The target is a DUF427 domain-containing protein from Kordiimonas, and the sequence used may be just one domain of it.

Target sequence: MPVKHNNETVNGPGYAKNPDHQVNCENVTIDIKVSAAGVLLSRAQNAILLTETGYSPQYYVPRSAINFDALKEISLSTYCPFKGQARYWAIKDDEEDTPVLWGYDDPYLEVKQLSACAAFYTDRVEFRVTE

The binder is a nanobody (VHH) of 118 residues, numbered sequentially rather than by an antibody scheme.

Starting nanobody sequence: QVQLVETGGGLVQPGGSLKLSCAASGSLSDFGAIGWYRQAPGKQRELVATMDSGGRTNSEDSVKGRFTISRDNAKNTVYLQMNSLKPEDTAVYYCNALGYPGRTANYWGQGTQVTVSS

This is the structural model for those sequences.
């Protein structure tokens, strides 16, 4: 399905108030395996390593490498003035709807490559990284 | 540690109105979203309405047009205006504040009872 790219030429508005904030996206060749309760959620051979002021580094894996059949979108949204509007997924059978994955469909220019990727809560899934 | 305190619940007749308040002990700008969930006896807790830090709202279909979420950043308070109340809206209403993606912050209030009955 086509993705609406309204923000891809728009700088994050957060920089007006926080001009020293830094976000960096680096393409990395890395083997990532993600599972929960014996179900494979993702196997990826590349990712974006995102580093950002005030946060630990985060791996964003390509959405094409994510088993969305094992996940459900939940009615949760947050907004980051540096990245855009986030949406969330939970494990399909999780009655608590605990989010395990988030993504930005229309991220701002500085992080436009995140639109094709999503990131896991690594403390809520079995997340393994090998180089 | 952030505390969330709900007030404004009570007993109301069908068709009536209530306004719920959720006072946060910290700045609302520290969260990616804040909002309201509800849980009726014997049912799962469900989303009612949320507002992200940019002011975008999301609400369950059954309350659209009847419930309005708003906030006052100076008071660190979020509100749920509930109009045209129905017996099906009877539940405990919980305030929730969620950190930005990748943060573990997920705070819940203790809840306030809303009862819609003749």
């Amino acid at each position: 399905m086509p993705v609406k790219h309204n923000n891809e030429t728009v700088n994050g508005p957060g920089y007006a108030k926080n001009p020293d904030h830094q976000v960096n996206c680096e393409n990395v060749t890395i083997d990532i395996k993600v599972s929960a309760a014996g179900v494979l959620l993702s196997r990826a051979q590349n990712a974006i390593l995102l580093t950002e002021t005030g946060y630990s580094p985060q791996y964003y894996v390509p959405r094409s490498a994510i088993n969305f059949d094992a996940l459900k979108e939940i009615s949760l949204s947050t907004y980051c003035p540096f990245k855009g509007q986030a949406r969330y997924w939970a494990i399909k059978d999780d009655e608590e709807d605990t989010p395990v994955l988030w993504g930005y469909d229309d991220p701002y220019l500085e992080v436009k490559q995140l639109s094709a990727c999503a990131a896991f809560y690594t403390d809520r899934v079995e997340f393994r990284v090998t180089e | 540690q952030v505390q969330l305190v709900e007030t404004g619940g009570g007993l109301v007749q069908p068709g009536g109105s209530l306004k719920l308040s959720c006072a946060a002990s910290g700045s609302l700008s520290d969260f990616g979203a804040i909002g309201w969930y509800r849980q009726a006896p014997g049912k799962q807790r469900e989303l009612v309405a949320t507002m992200d830090s940019g002011g975008r709202t999301n609400s369950e279909d059954s309350v659209k047009g009847r419930f309005t979420i708003s906030r006052d950043n100076a008071k660190n308070t979020v509100y749920l205006q509930m109009n045209s109340l129905k017996p099906e809206d009877t539940a405990v209403y919980y305030c929730n504040a969620l950190g930005y993606p990748g943060r573990t912050a997920n705070y819940w209030g203790q809840g306030t009872q809303v009862t819609v009955s003749s």

The site on the target includes strand residues Thr78, Tyr79, Tyr88 and Trp102 and loop residues Tyr55, Ser75 and Leu76. The nanobody meets it mainly through its CDR2 and CDR3 loops. All structures here are models, and all binding outcomes are predictions computed from them. Each step mutates the best nanobody so far, called the parent, and is compared with it.

## Step 1: positions 32 and 52

Is Gly32Ser + Asp52Glu likely to improve, impair or maintain binding?

Prediction: It likely impairs binding, so the parent stays. Gly32 in CDR1 grazes target Thr78 and Tyr79, while Asp52 in CDR2 rests against both and hydrogen bonds to target Gln85. Both replacements are larger and may crowd this shared patch, but the variant cannot be placed reliably, so its contacts are unknown.

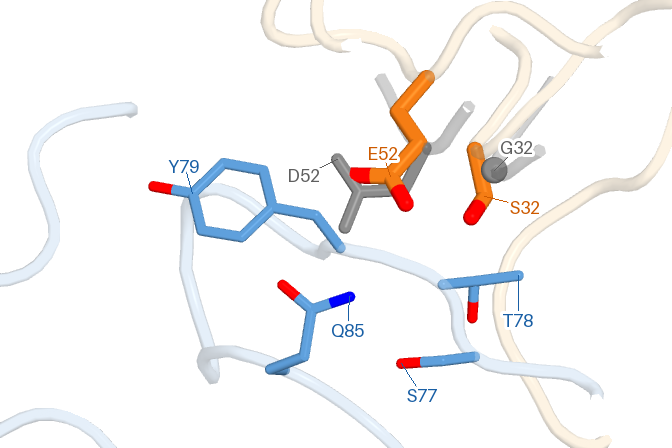
Gly32Ser + Asp52Glu near target Thr78, Tyr79 and Gln85, with old side chains gray, new ones orange and target residues blue. These views use one predicted model apiece and draw its polar contacts as dashes; the text counts only contacts that most of the models share.

## Step 2: positions 32 and 103

Relative to the parent, would Gly32Leu + Arg103Tyr be expected to raise or lower binding?

Prediction: Lower it, most likely, and the pair is dropped. Arg103 in CDR3 lies against target Tyr55 and hydrogen bonds to it. Tyrosine is less flexible, and leucine adds bulk beside target Thr78. With no dependable model of the complex, neither mutation can be singled out.

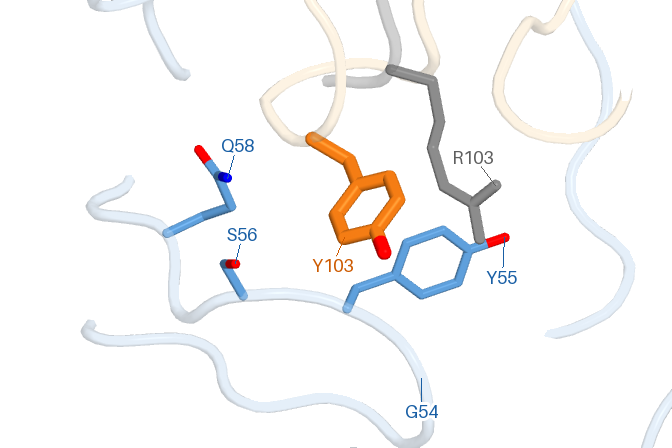
Arg103Tyr near target Tyr55, Ser56 and Gln58.

## Step 3: positions 53 and 54

Could Ser53Met + Gly54Phe weaken the interaction?

Prediction: Yes, it likely weakens it, and the parent is kept. In CDR2, Ser53 hydrogen bonds to the backbone of target Tyr79, and Gly54 just brushes that residue. Methionine lacks serine's hydroxyl, and phenylalanine may restrict the turn, though the variant's placement is too uncertain to confirm either cause.

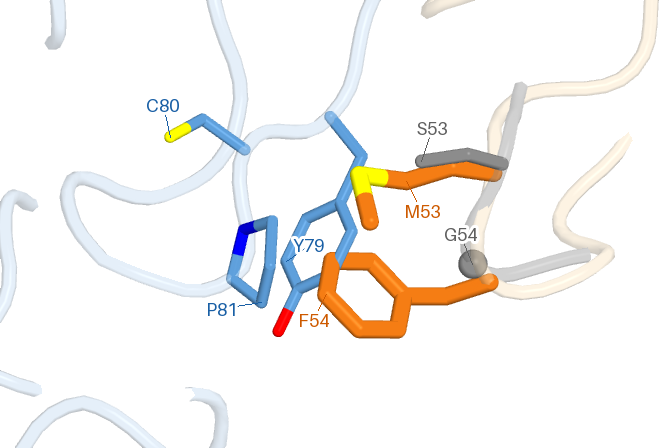
Ser53Met + Gly54Phe, overlaid on the parent's pose, near target Tyr79, Cys80 and Pro81.

## Step 4: positions 52 and 101

Might the Asp52Ala + Pro101Ile variant bind more poorly?

Prediction: Yes, poorer binding is expected, so it is set aside. Pro101 in CDR3 sits against target Tyr88 and Trp102, and proline rings pair well with aromatic faces. Isoleucine gives up that ring, while alanine cannot make Asp52's hydrogen bond to target Gln85. Either loss could matter, and no clear binding arrangement emerges.

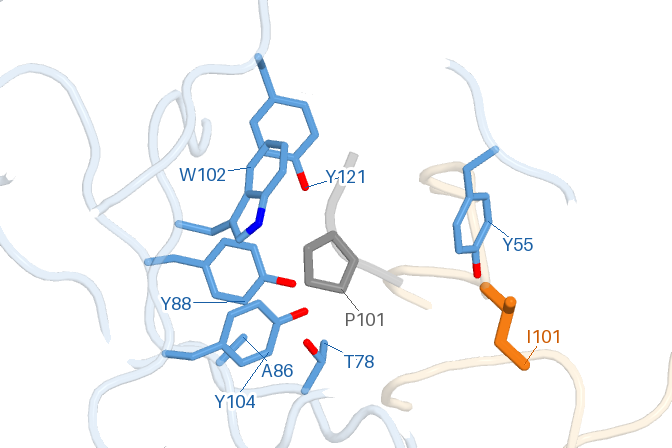
Pro101Ile, overlaid on the parent's pose, near target Tyr88, Trp102 and Tyr121.

## Step 5: positions 98 and 104

Is the effect of Leu98Phe + Thr104Ser on affinity enhancing, neutral or detrimental?

Prediction: Enhancing, and this variant becomes the parent. Both positions are in CDR3. Leu98 rests on target Leu76, whereas Phe98 also reaches target Thr78, Tyr88 and Pro99. Position 104 merely trades a faint contact with target Asp123 for one with Arg124. The broad ring covering more nonpolar surface is a plausible explanation, although the two mutations are not separated.

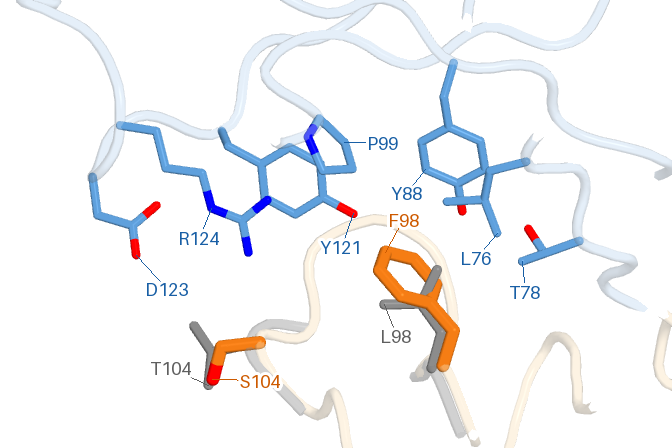
Leu98Phe + Thr104Ser near target Leu76, Thr78, Tyr88, Pro99, Asp123 and Arg124.

## Step 6: position 28

What is the effect of Leu28Ile on binding?

Prediction: Neutral, so the parent keeps Leu28. Neither side chain at this CDR1 position makes lasting contact with the target, which probably explains why the swap matters so little.

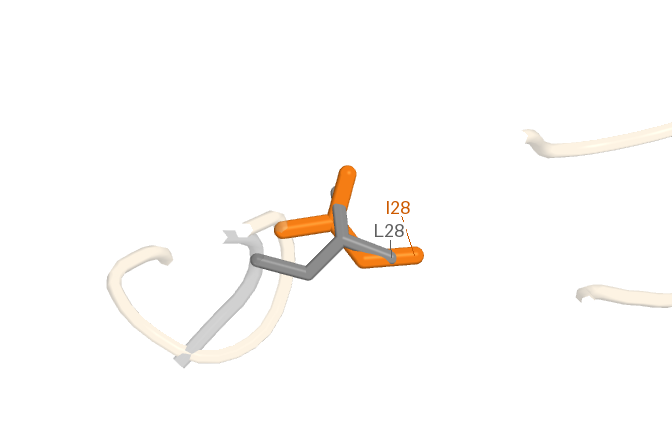
Leu28Ile, with no target residue close enough to be drawn.

## Step 7: positions 32 and 52

Is Gly32Tyr + Asp52Tyr likely to improve, impair or maintain binding?

Prediction: It likely impairs binding severely, and the parent stands. In this parent, Gly32 forms a backbone-to-backbone hydrogen bond with target Tyr79, and Asp52 lies against target Thr78 and Tyr79. Two large rings may not fit where the chains approach so closely, but the variant yields no trustworthy complex to inspect.

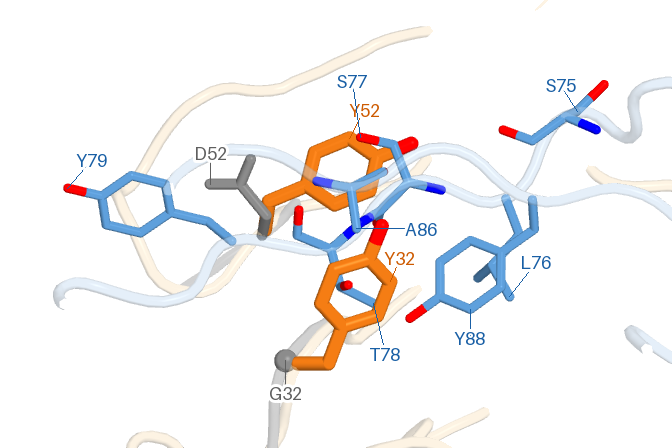
Gly32Tyr + Asp52Tyr, overlaid on the parent's pose, near target Leu76, Thr78, Tyr79 and Tyr88.

## Step 8: positions 54 and 56

Would Gly54Leu + Arg56Phe be expected to raise or lower binding?

Prediction: Lower it, most likely, so neither CDR2 mutation is kept. Leu54 presses on target Tyr79, which glycine only skims. Phe56 still lies against target Gln85 but cannot make arginine's hydrogen bond to it, and binder Asn58 loses its bond to the backbone of target Ser75. The added nonpolar contact apparently does not repay these polar losses.

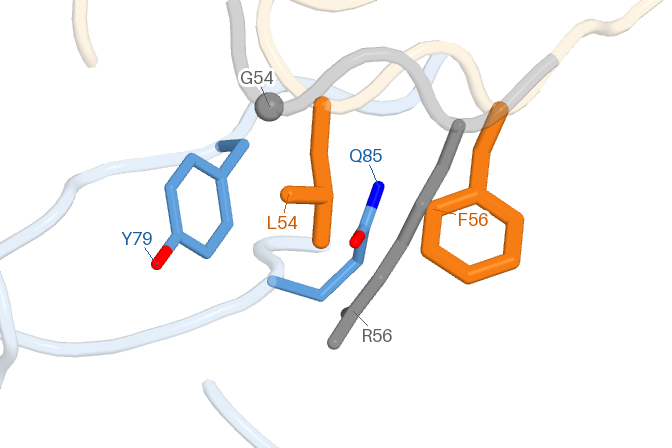
Gly54Leu + Arg56Phe near target Tyr79 and Gln85.

## Step 9: positions 100 and 103

Could Tyr100Gly + Arg103Leu weaken the interaction?

Prediction: Unlikely; it should strengthen it, and this variant is the new parent. In CDR3, Tyr100 rests on target Tyr79 and Cys80, while Gly100 instead hydrogen bonds through its backbone to target Tyr121. Arg103 lies on target Tyr55 and bonds to the backbone of target Gly54, whereas Leu103 only grazes target Tyr121 and Arg124.

Elsewhere, binder Ser104 gains a backbone hydrogen bond to target Arg124, and binder Asp52 comes away from target Thr78. The pair seems to let CDR3 settle toward the target's Tyr121 to Arg124 loop, though neither mutation can claim the credit alone.

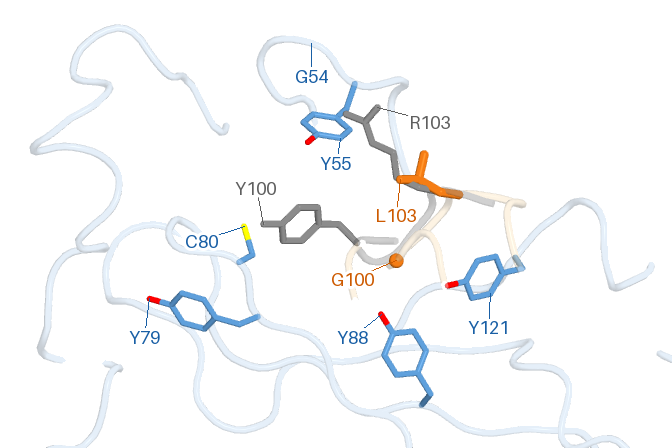
Tyr100Gly + Arg103Leu near target Tyr55, Tyr79, Cys80 and Tyr121.

## Step 10: position 32

Might the Gly32Ala variant bind more poorly?

Prediction: No; it should bind better, and Ala32 is carried forward. Glycine hardly reaches target Thr78, while alanine's methyl group sits against it, probably filling a small gap. Serine, leucine and tyrosine may be too polar or too large here, but each came with a second mutation and on an earlier parent.

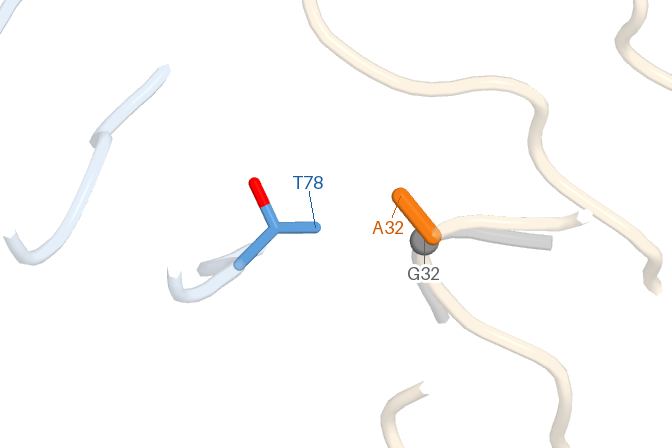
Gly32Ala beside target Thr78.

## Step 11: position 102

Is the effect of Gly102Val on affinity enhancing, neutral or detrimental?

Prediction: Strongly detrimental, so glycine stays. Gly102 in CDR3 lightly touches target Gln58, Trp102 and Tyr121, while valine presses on target Tyr55, Gln58 and Trp102. These firmer contacts do not explain the result. The loop may need a backbone shape or a close approach that glycine allows.

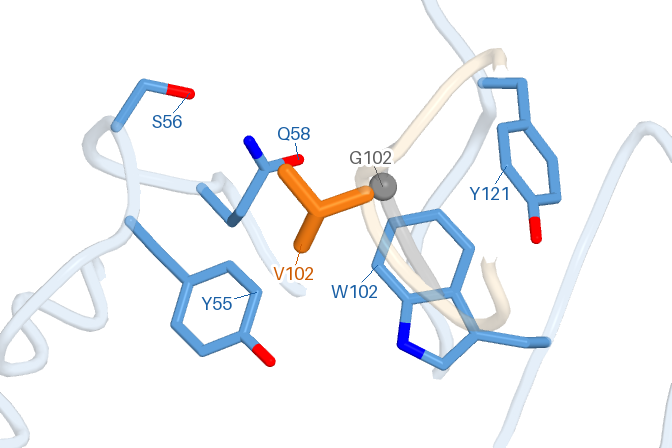
Gly102Val near target Tyr55, Gln58, Trp102 and Tyr121.

## Step 12: positions 52 and 104

What is the effect of Asp52Pro + Ser104Met on binding?

Prediction: Negative, by a wide margin, and the parent is unchanged. Asp52 now only brushes target Tyr79, but Ser104 hydrogen bonds to target Asp123 and, through its backbone, to Arg124. Methionine has no hydroxyl to offer the aspartate, and proline may distort CDR2. The variant has no reliable placement, so both explanations are tentative.

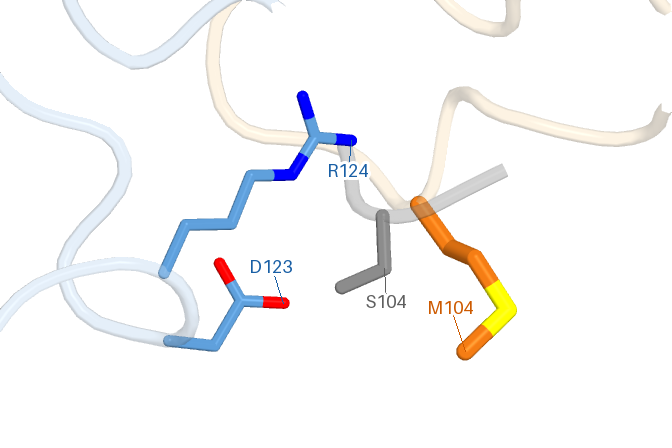
Ser104Met near target Asp123 and Arg124.

## Step 13: positions 100 and 101

Is Gly100Ile + Pro101Tyr likely to improve, impair or maintain binding?

Prediction: It likely impairs binding greatly, and the pair is discarded. Gly100 makes the backbone bond to target Tyr121, and Pro101 nestles against target Tyr88 and Trp102. Replacing a flexible glycine and a rigid proline with bulky residues could reshape the tip of CDR3, although the new contacts cannot be modeled with confidence.

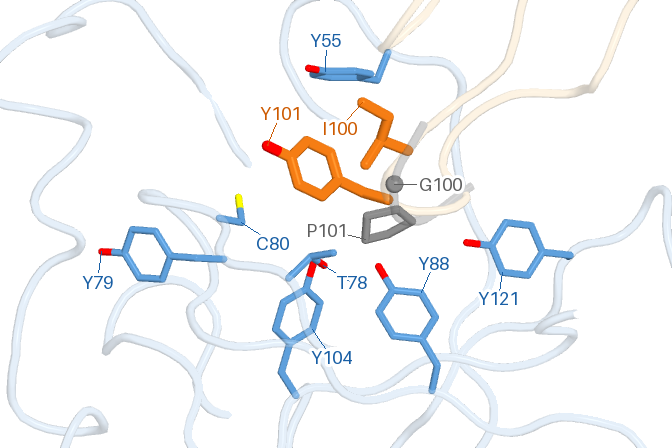
Gly100Ile + Pro101Tyr near target Tyr55, Tyr79, Tyr88 and Tyr121.

## Step 14: position 102

Would Gly102Phe be expected to raise or lower binding?

Prediction: Lower it sharply, most likely, so Gly102 remains. Glycine skims target Gln58, Trp102 and Tyr121, and with phenylalanine no convincing complex forms in the model. Together with the valine result, this suggests that the position has little tolerance for a bulky side chain.

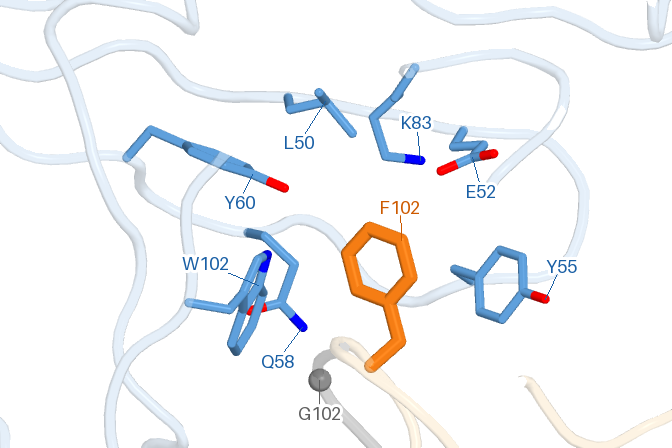
Gly102Phe near target Tyr55, Gln58, Tyr60 and Trp102.

## Step 15: position 106

Could Asn106Asp weaken the interaction?

Prediction: Yes, it likely weakens it a great deal, and the parent is retained. Asn106 in CDR3 grazes target Thr98, Pro99 and Arg124. Aspartate keeps only the faint Arg124 contact and forms no salt bridge. In CDR2, Asp52 regains its contact with target Thr78 and its bond to Gln85, while Arg56 shifts from target Tyr79 to Gln85.

These changes do not readily account for so large a drop. One possibility is that the new negative charge is unwelcome near the target's acidic Glu96, Asp97 and Asp123.

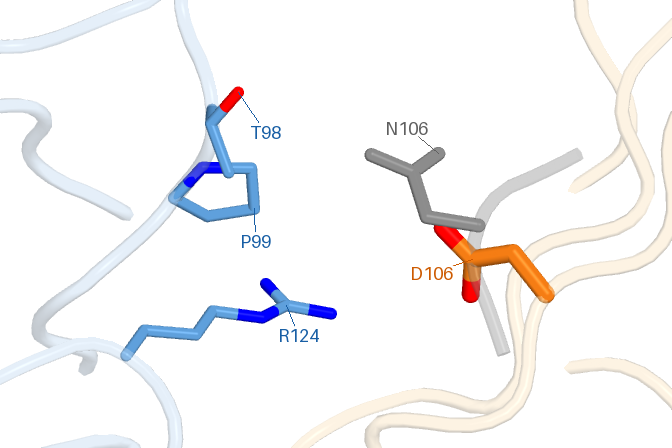
Asn106Asp near target Thr98, Pro99 and Arg124.

## Step 16: positions 56 and 98

Might the Arg56Asn + Phe98Val variant bind more poorly?

Prediction: Yes, much poorer binding is expected, and the parent stays. Phe98 covers target Leu76, Thr78, Tyr88 and Pro99, while valine scarcely reaches the first two. Position 56 exchanges contact with target Tyr79 for a hydrogen bond to Gln85.

Binder Asp52 regains target Thr78 and Gln85, and binder Asn58 bonds again to the backbone of target Ser75, but binder Ser104 loses both its hydrogen bonds. The CDR2 gains apparently cannot offset a looser CDR3, though the two mutations' effects are not separated.

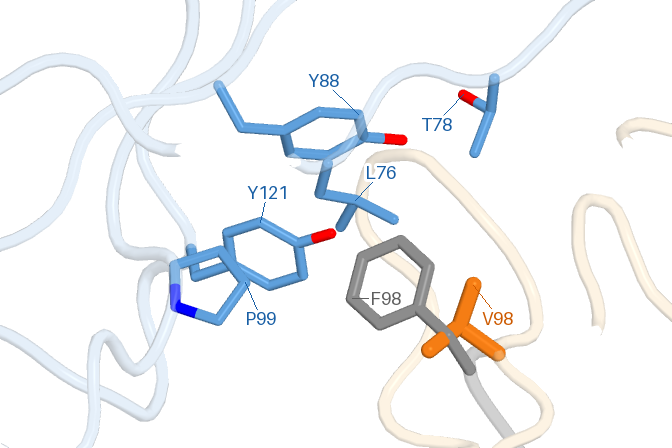
Phe98Val near target Leu76, Thr78, Tyr88 and Pro99.

## The resulting design

The best design comes from step 10 and carries Gly32Ala + Leu98Phe + Tyr100Gly + Arg103Leu + Thr104Ser. It is predicted to bind far better than the starting nanobody, and its interface is modeled with confidence.

Final nanobody sequence: QVQLVETGGGLVQPGGSLKLSCAASGSLSDFAAIGWYRQAPGKQRELVATMDSGGRTNSEDSVKGRFTISRDNAKNTVYLQMNSLKPEDTAVYYCNAFGGPGLSANYWGQGTQVTVSS

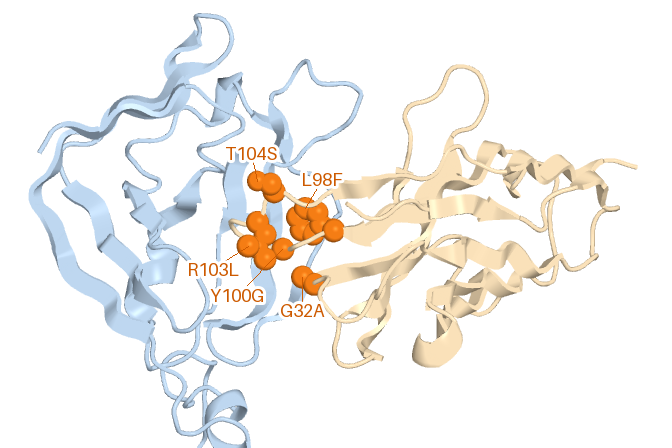
The whole final complex, with the target pale blue, the binder pale orange and side chains that differ from the start shown as orange spheres.

## What does this target want from a binder?

The predictions favor an interface carried by CDR3, with a broad aromatic at position 98 covering target Leu76, Thr78, Tyr88 and Pro99. They favor a compact Gly100, Pro101, Gly102 tip, which bonds through its backbone to target Tyr121 and sets the proline against target Tyr88 and Trp102. Nonpolar Leu103 rests on target Tyr55 in the final model, and small, polar Ser104 bonds to target Asp123 and Arg124.

Outside CDR3, a methyl group at position 32 suits target Thr78, and Arg56 lies against target Tyr79. The framework contributes Leu47 against target Ser75 and a salt bridge from Arg45 to target Glu96, neither tested by mutation.

The clearest things to avoid are bulk at position 102 and aspartate at 106. On the weaker evidence of paired mutations, the predictions also disfavor replacing Asp52, Arg56 or Pro101, shrinking Phe98, and putting large side chains at 32, 53, 54 or 104. Added contact alone is a poor guide here, since the favored design combines a few well-fitted side chains with small residues that seem to let the backbone come close.